The target is the flagellar protein FliT from Pseudomonadaceae.

Target sequence: MSQTMLKQIEETREALVSAFESQDWEAVGRLDLQCREQVNVAMLDCGDIEEGLRAQLEALIEVYRQLTESCARQRDEVAAELSQIVRASQGAKVYQLFG

Starting minibinder: MDREEILRLQLELVARYYVLYKPAGVTDPDGGAELEEALVDALADLRRAEGDDSDASEVVDAFMARWPDSDFDPIDAEEWREILRRALER

The predicted pose of the binder on its target:
Amino acid sequence: MSQTMLKQIEETREALVSAFESQDWEAVGRLDLQCREQVNVAMLDCGDIEEGLRAQLEALIEVYRQLTESCARQRDEVAAELSQIVRASQGAKVYQLFG
Amino acid sequence: MDREEILRLQLELVARYYVLYKPAGVTDPDGGAELEEALVDALADLRRAEGDDSDASEVVDAFMARWPDSDFDPIDAEEWREILRRALER
């Protein structure tokens, strides 16, 4: 069971990276929620897997660091383009795409 | 044993979820309230593991000091005080 939980977290992390690279923000949101649930379950019974869980948490933190930085950069680029469009027309649903 | 360290990593991970969605104005219909609750729970769990006498404010301050200046601002101090207050009630 405990090794299965670590494998699930690893697979979810890999899927999250893949969704991010494809700019599939809906999938990023779903996988984020899935990842939080899997980590919560692992935290309840982590005695024999503490080193493995630590490694997965550190890897996840780095993924989310990169995701946050990339979203900020992409948001700034979209906001600059969108501000020109908003002056001429109604604005797009930029924030909902990241939700 | 490194239970306290694992709880600190969990707190950092949840805070990074929160920074991604809450301060940037991104709203996950299922995630906004759940992310705040998850942050409150993670802080409460860490404080409980450190003992009842631990100063949760010092834990938050130490955590915030590790948060570098980034493209996203950290959770502001007013929000941290509210989250801390809720964690103390748990």

All structures and mutation effects here come from computer prediction, not from measurement.

What does I6L/Q10W/E34S do to the starting design? Predicted binding is reduced. The binder's Ile6 and Gln10, in its first helix, both rest on target Met43, while its Glu34 has no stable partner. The mutant cannot be placed reliably, so crowding by tryptophan is only a guess.

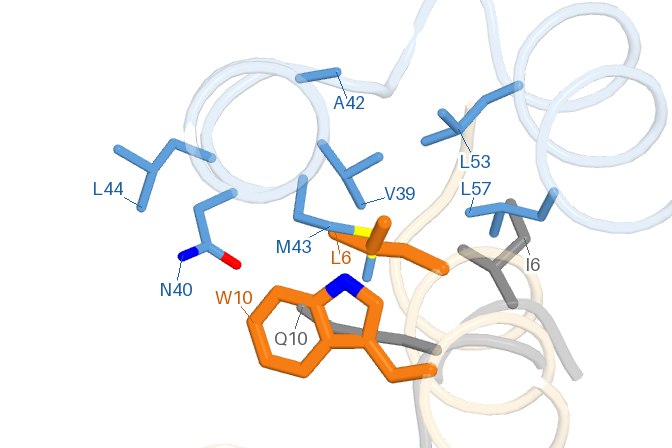
I6L and Q10W on the earlier pose near target Val39, Asn40 and Met43, with old side chains gray, new ones orange and target residues blue. Dashes in these pictures mark polar contacts in a single prediction; only those that persist from model to model count as bonds in the text.

How does L7V/F72N fare? It underperforms in silico. Binder Leu7 grazes target Met43, and the binder's loop residue Phe72 covers target Cys71 and Ala72. Polar asparagine may suit that nonpolar patch poorly, but the mutant's placement is uncertain and neither mutation is isolated.

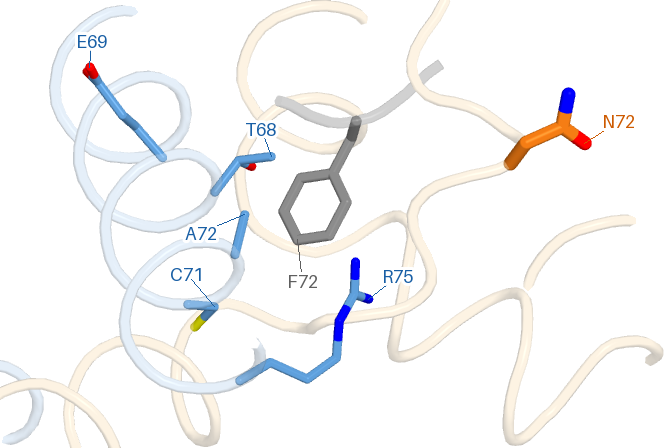
F72N on the earlier pose near target Cys71 and Ala72.

And I6L alone? It is predicted to weaken binding. Binder Ile6 lies against target Met43 and Glu50, and with leucine no convincing complex emerges. The contacts do not explain why such a similar side chain fares worse here.

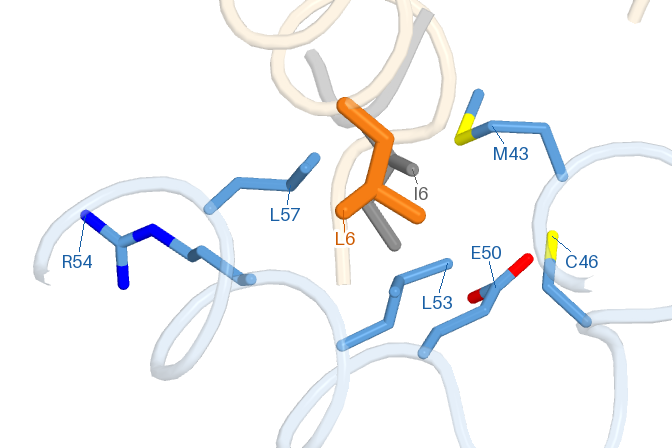
I6L near target Met43, Glu50 and Leu53.

What comes of Y17Q/L20Y/W67Y? Predicted binding is greatly improved, making this the incumbent. The binder shifts, and its Gln17 keeps the old tyrosine's contacts with target Arg36 and Tyr64 while adding a hydrogen bond to Tyr64. At binder position 20, leucine touched target Tyr64 and Leu67; tyrosine spans Val28, Leu67 and Cys71. Binder position 67 stays off the interface. A polar anchor beside a broad ring plausibly fits better, though the three mutations share the credit.

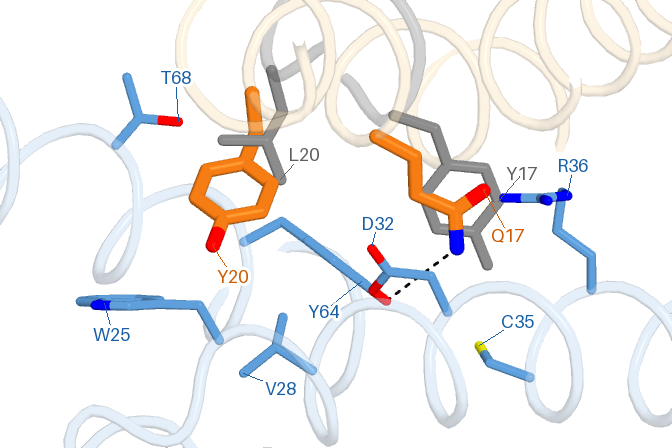
L20Y and Y17Q near target Val28, Arg36 and Tyr64.

How does D2S/E12I/F63A compare with this incumbent? Predicted binding drops sharply, leaving no dependable pose. Binder Asp2 made a backbone hydrogen bond with target Glu50, and binder Glu12 leaned on target Ile61. The binder's Phe63 has no steady hold on the target, though losing its ring could disturb the fold.

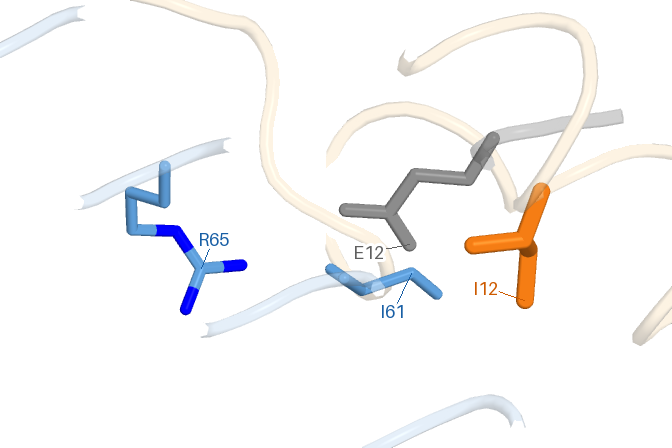
E12I on the earlier pose near target Ile61 and Arg65.

What about I6L/E12I? The pair is predicted to diminish binding severely. The binder slides, its position 6 letting go of target Met43, Glu50 and Arg54, and its position 12 of Ile61. Binder Arg16 picks up target Tyr64, but the hydrogen bond from Gln17 disappears.

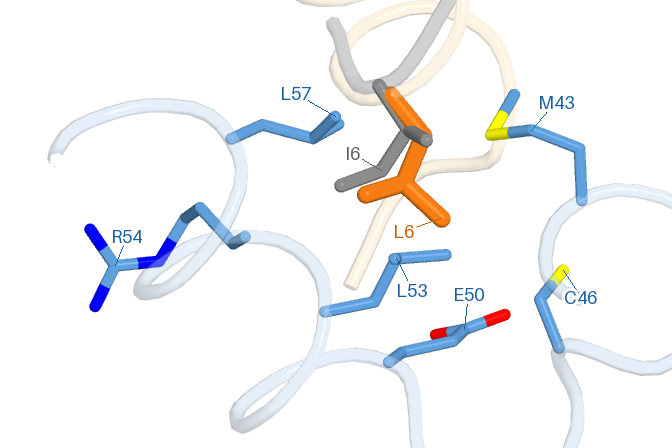
I6L near target Met43, Glu50 and Arg54.

What does the charge reversal E34R bring? Predicted binding is reduced. Glu34, in the binder's second helix, brushed target Leu33; arginine instead skims Glu26, Gly29 and Arg30. The shifted binder gains some packing but loses that of its Leu9, Gln10 and Gln17 on target Arg54, Met43 and Arg36, respectively. A positive charge may be unwelcome near the target's arginines.

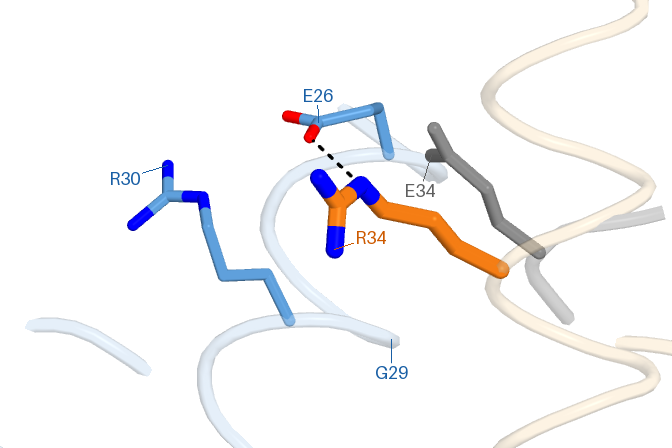
E34R near target Glu26, Gly29 and Arg30, with the old binder laid onto the new pose.

How does Q10F/Q17T perform? It underperforms badly in silico, with no trustworthy placement. Binder Gln10 lay on target Val39 and Met43 and hydrogen-bonded to Asn40, as binder Gln17 did to Tyr64. Phenylalanine lacks a polar tip and threonine is short, so both bonds are probably at risk.

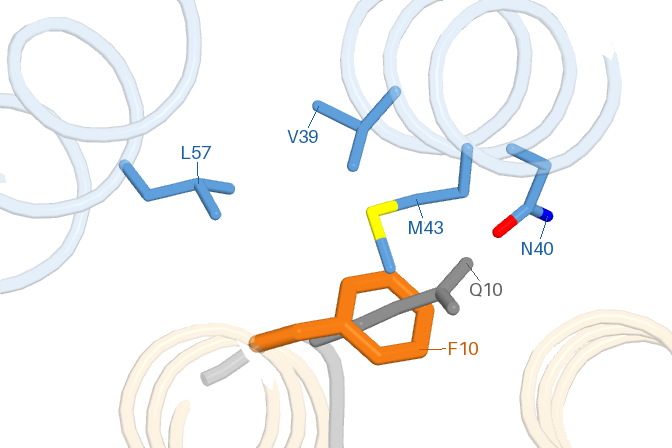
Q10F near target Val39, Asn40 and Met43.

What is the effect of E5V? Predicted binding is essentially unchanged, so the incumbent stays. Valine packs against target Arg54, which the binder's glutamate only grazed, while binder Gln10 loses its hydrogen bond to target Asn40. Neither that acid nor that bond seems indispensable.

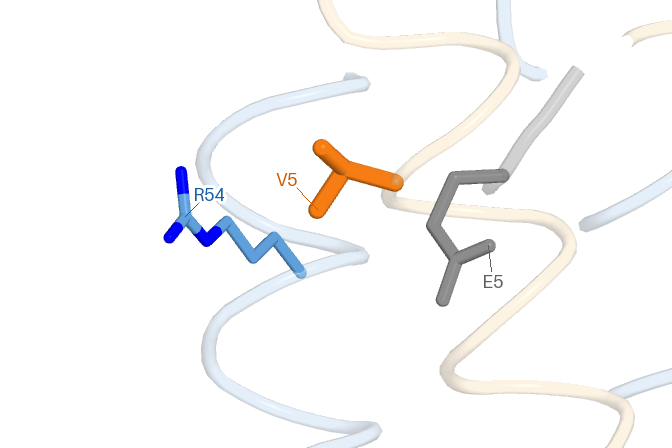
E5V beside target Arg54.

Where does M1Q/E5K/L13Y lead? It is predicted to weaken binding drastically. The binder adopts a different pose in which none of the three holds the target. Its Met1 and Glu5 had only light contacts, but its Leu13 nestled among target Leu60, Ile61 and Tyr64. Tyrosine may be too large and polar there, although it is not tested alone.

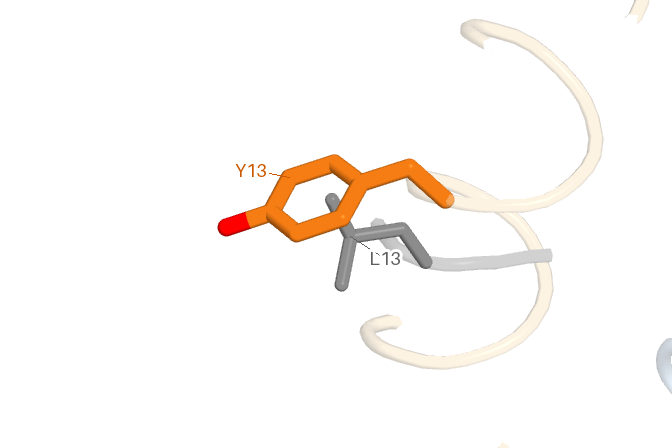
L13Y, with the old binder laid onto the new pose and no target residue close enough to draw.

What does E12I do by itself? Predicted binding is greatly reduced. Binder Glu12 touched target Ile61, and with isoleucine no reliable complex forms. This mutation could therefore account for both earlier setbacks that included it. Perhaps the site, close to target Arg65, prefers a flexible acid to a branched hydrocarbon.

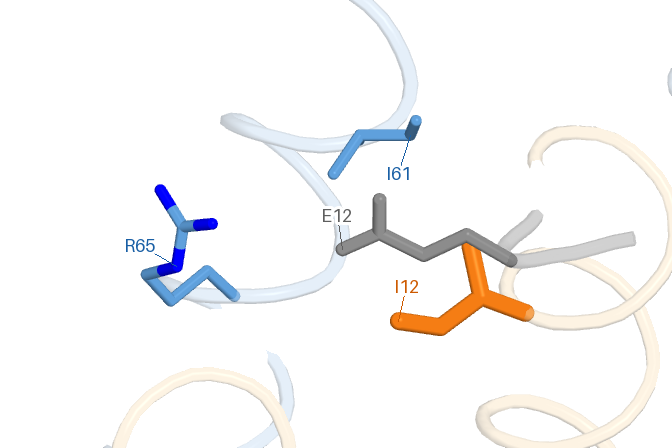
E12I near target Ile61 and Arg65.

And I6R? Predicted binding holds about level. The binder's arginine keeps target Met43 and trades Glu50 and Arg54 for Cys46, its long stem apparently standing in for isoleucine. Elsewhere, binder Glu34 gains a salt bridge to target Arg36 while Leu7 and Leu9 each lose a contact. The incumbent is retained.

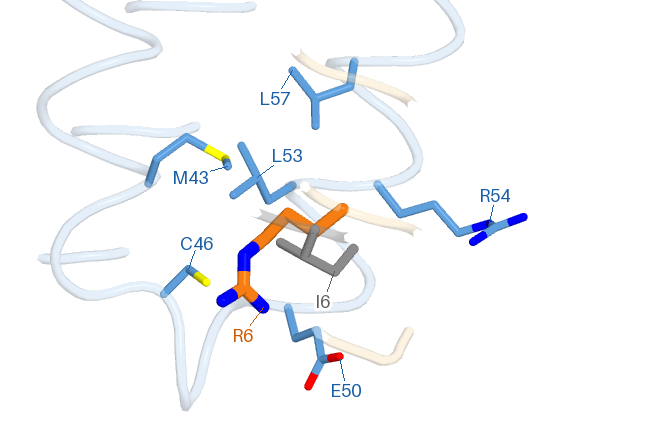
I6R near target Met43, Cys46 and Glu50.

What follows from R3F/Q17Y/E34A? Predicted binding falls steeply, and the pose becomes uncertain. Binder Arg3 and Glu34 only brushed target Glu50 and Leu33, whereas binder Gln17 engaged Arg36 and Tyr64. Restoring tyrosine may undo that polar fit, but the other mutations could contribute.

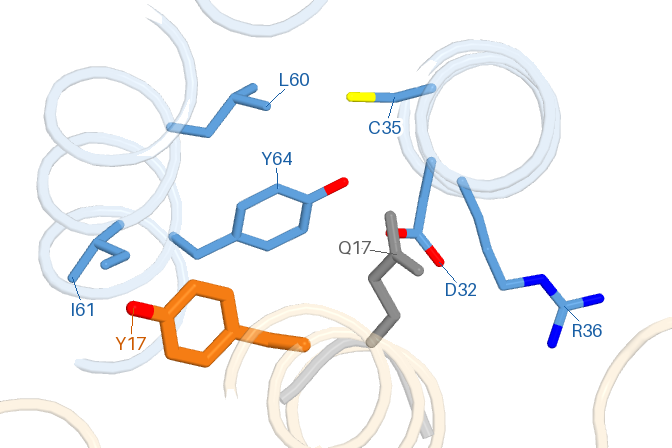
Q17Y near target Arg36 and Tyr64.

How does M1K/I6R/Y20I turn out? Predicted binding is about the same, and nothing is carried forward. Binder position 1 loses its faint touch on target Glu50, which now forms a salt bridge with binder Arg6. The binder's Ile20 contacts target Tyr64, Leu67 and Thr68 in place of Val28, Leu67 and Cys71. In this combination, at least, position 20 needs no aromatic ring.

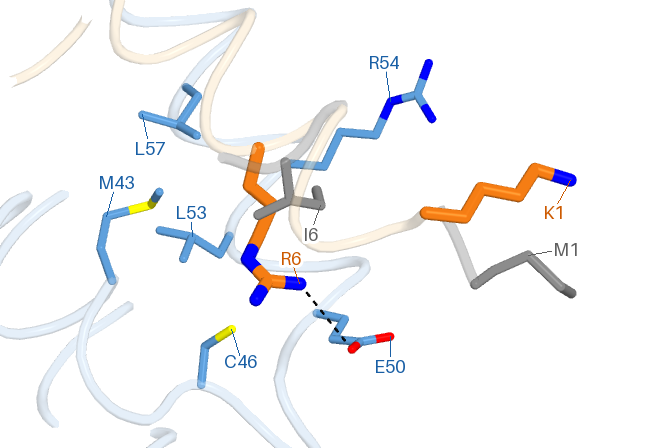
I6R and M1K near target Met43, Cys46 and Glu50.

What happens with I6L/P23V? It is predicted to boost binding strongly and becomes the incumbent. Binder Pro23 had no steady contact; valine meets target Thr68, Cys71 and Ala72, and its backbone hydrogen-bonds to Arg75. Binder Leu6 adds target Leu53 to isoleucine's contacts, and binder Glu5 gains a salt bridge to Arg54. Both ends of the first helix now appear better anchored. Since I6L alone hurt the starting design, valine is the tempting explanation, but it is never isolated and the background has changed.

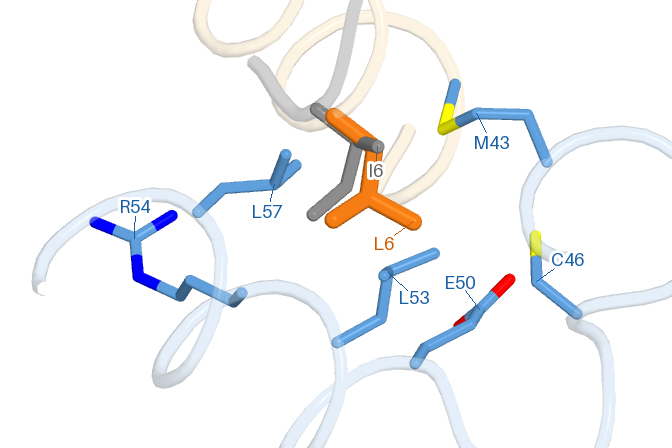
I6L near target Met43, Leu53 and Arg54.

What does E5K/V14I/K22E change? Predicted binding is effectively unchanged, so the incumbent stands. Binder position 5 gives up its salt bridge to target Arg54, position 14 leaves Arg36, and position 22 still just reaches Arg75. Binder Leu9 loses target Ile61, but new hydrogen bonds from binder Tyr21 to target Asp32 and Arg36 may compensate.

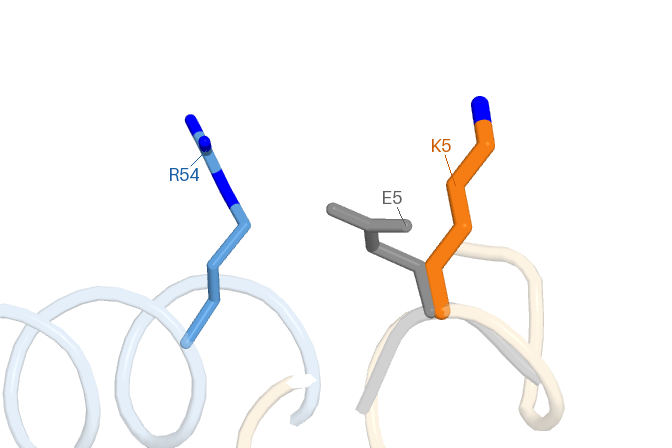
E5K beside target Arg54.

How about L9K/E12V? It underperforms by a wide margin in silico and has no credible pose. Binder Leu9 sat among target Arg54, Leu57, Glu58 and Ile61, where lysine would likely bury a charge. Valine replaces the binder's Glu12 beside target Ile61 and is branched like the isoleucine tried there. Either could be responsible.

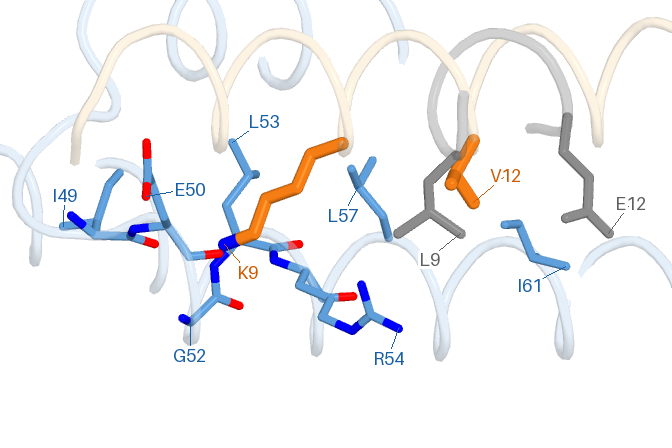
L9K and E12V on the earlier pose near target Arg54, Leu57 and Ile61.

What does M64L do? It outperforms the incumbent in silico and replaces it. Neither methionine nor leucine at this site in the binder's third helix steadily touches the target, so contacts offer no explanation. Better packing within the binder is one possibility.

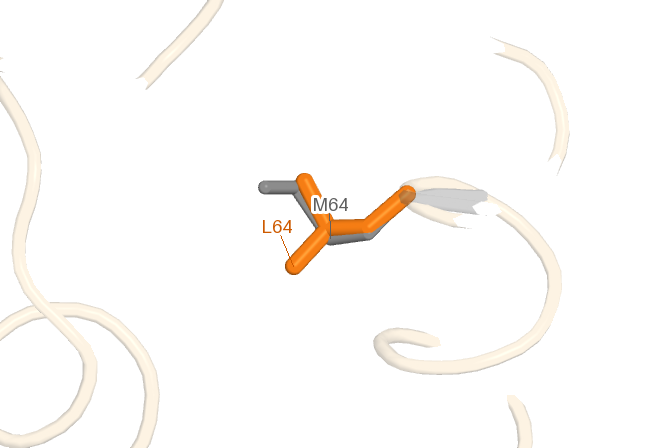
M64L, with no target residue close enough to draw.

This mutant is the best overall. It carries I6L/Y17Q/L20Y/P23V/M64L/W67Y, has a confidently modelled interface, and is predicted to bind far better than the starting design.

Final sequence: MDREELLRLQLELVARQYVYYKVAGVTDPDGGAELEEALVDALADLRRAEGDDSDASEVVDAFLARYPDSDFDPIDAEEWREILRRALER

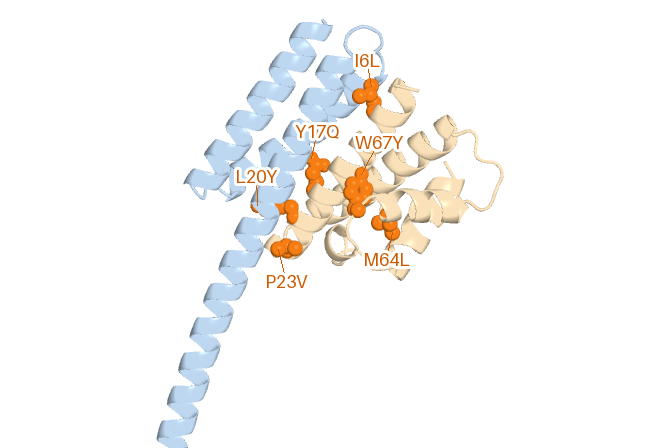
The final complex, with the target pale blue, the binder pale orange and side chains that differ from the start as orange spheres.

For FliT, the predictions favor a binder whose first helix lays nonpolar side chains along the target: Leu6 on target Met43 and Leu53, Leu9 on Leu57 and Ile61, and Leu13 on Leu60, Ile61 and Tyr64. Further along, binder Tyr20 covers target Phe20, Val28, Tyr64, Leu67 and Cys71, and binder Val23 reaches Thr68, Ala72 and Arg75. Position 6 depends on context and accepts arginine, while position 20 can accommodate isoleucine.

Around that strip, they favor polar side chains with some reach: binder Gln10 by target Asn40, Glu12 by Ile61, and Gln17 and Glu34, which in the final model form a hydrogen bond and a salt bridge with target Arg36. Binder position 5 is permissive. The clearest things to avoid are isoleucine at binder position 12 and arginine at 34. Lysine at 9, aromatics at 10 or 13, valine at 12, and threonine or tyrosine at 17 are also suspect, though each was judged only alongside other mutations.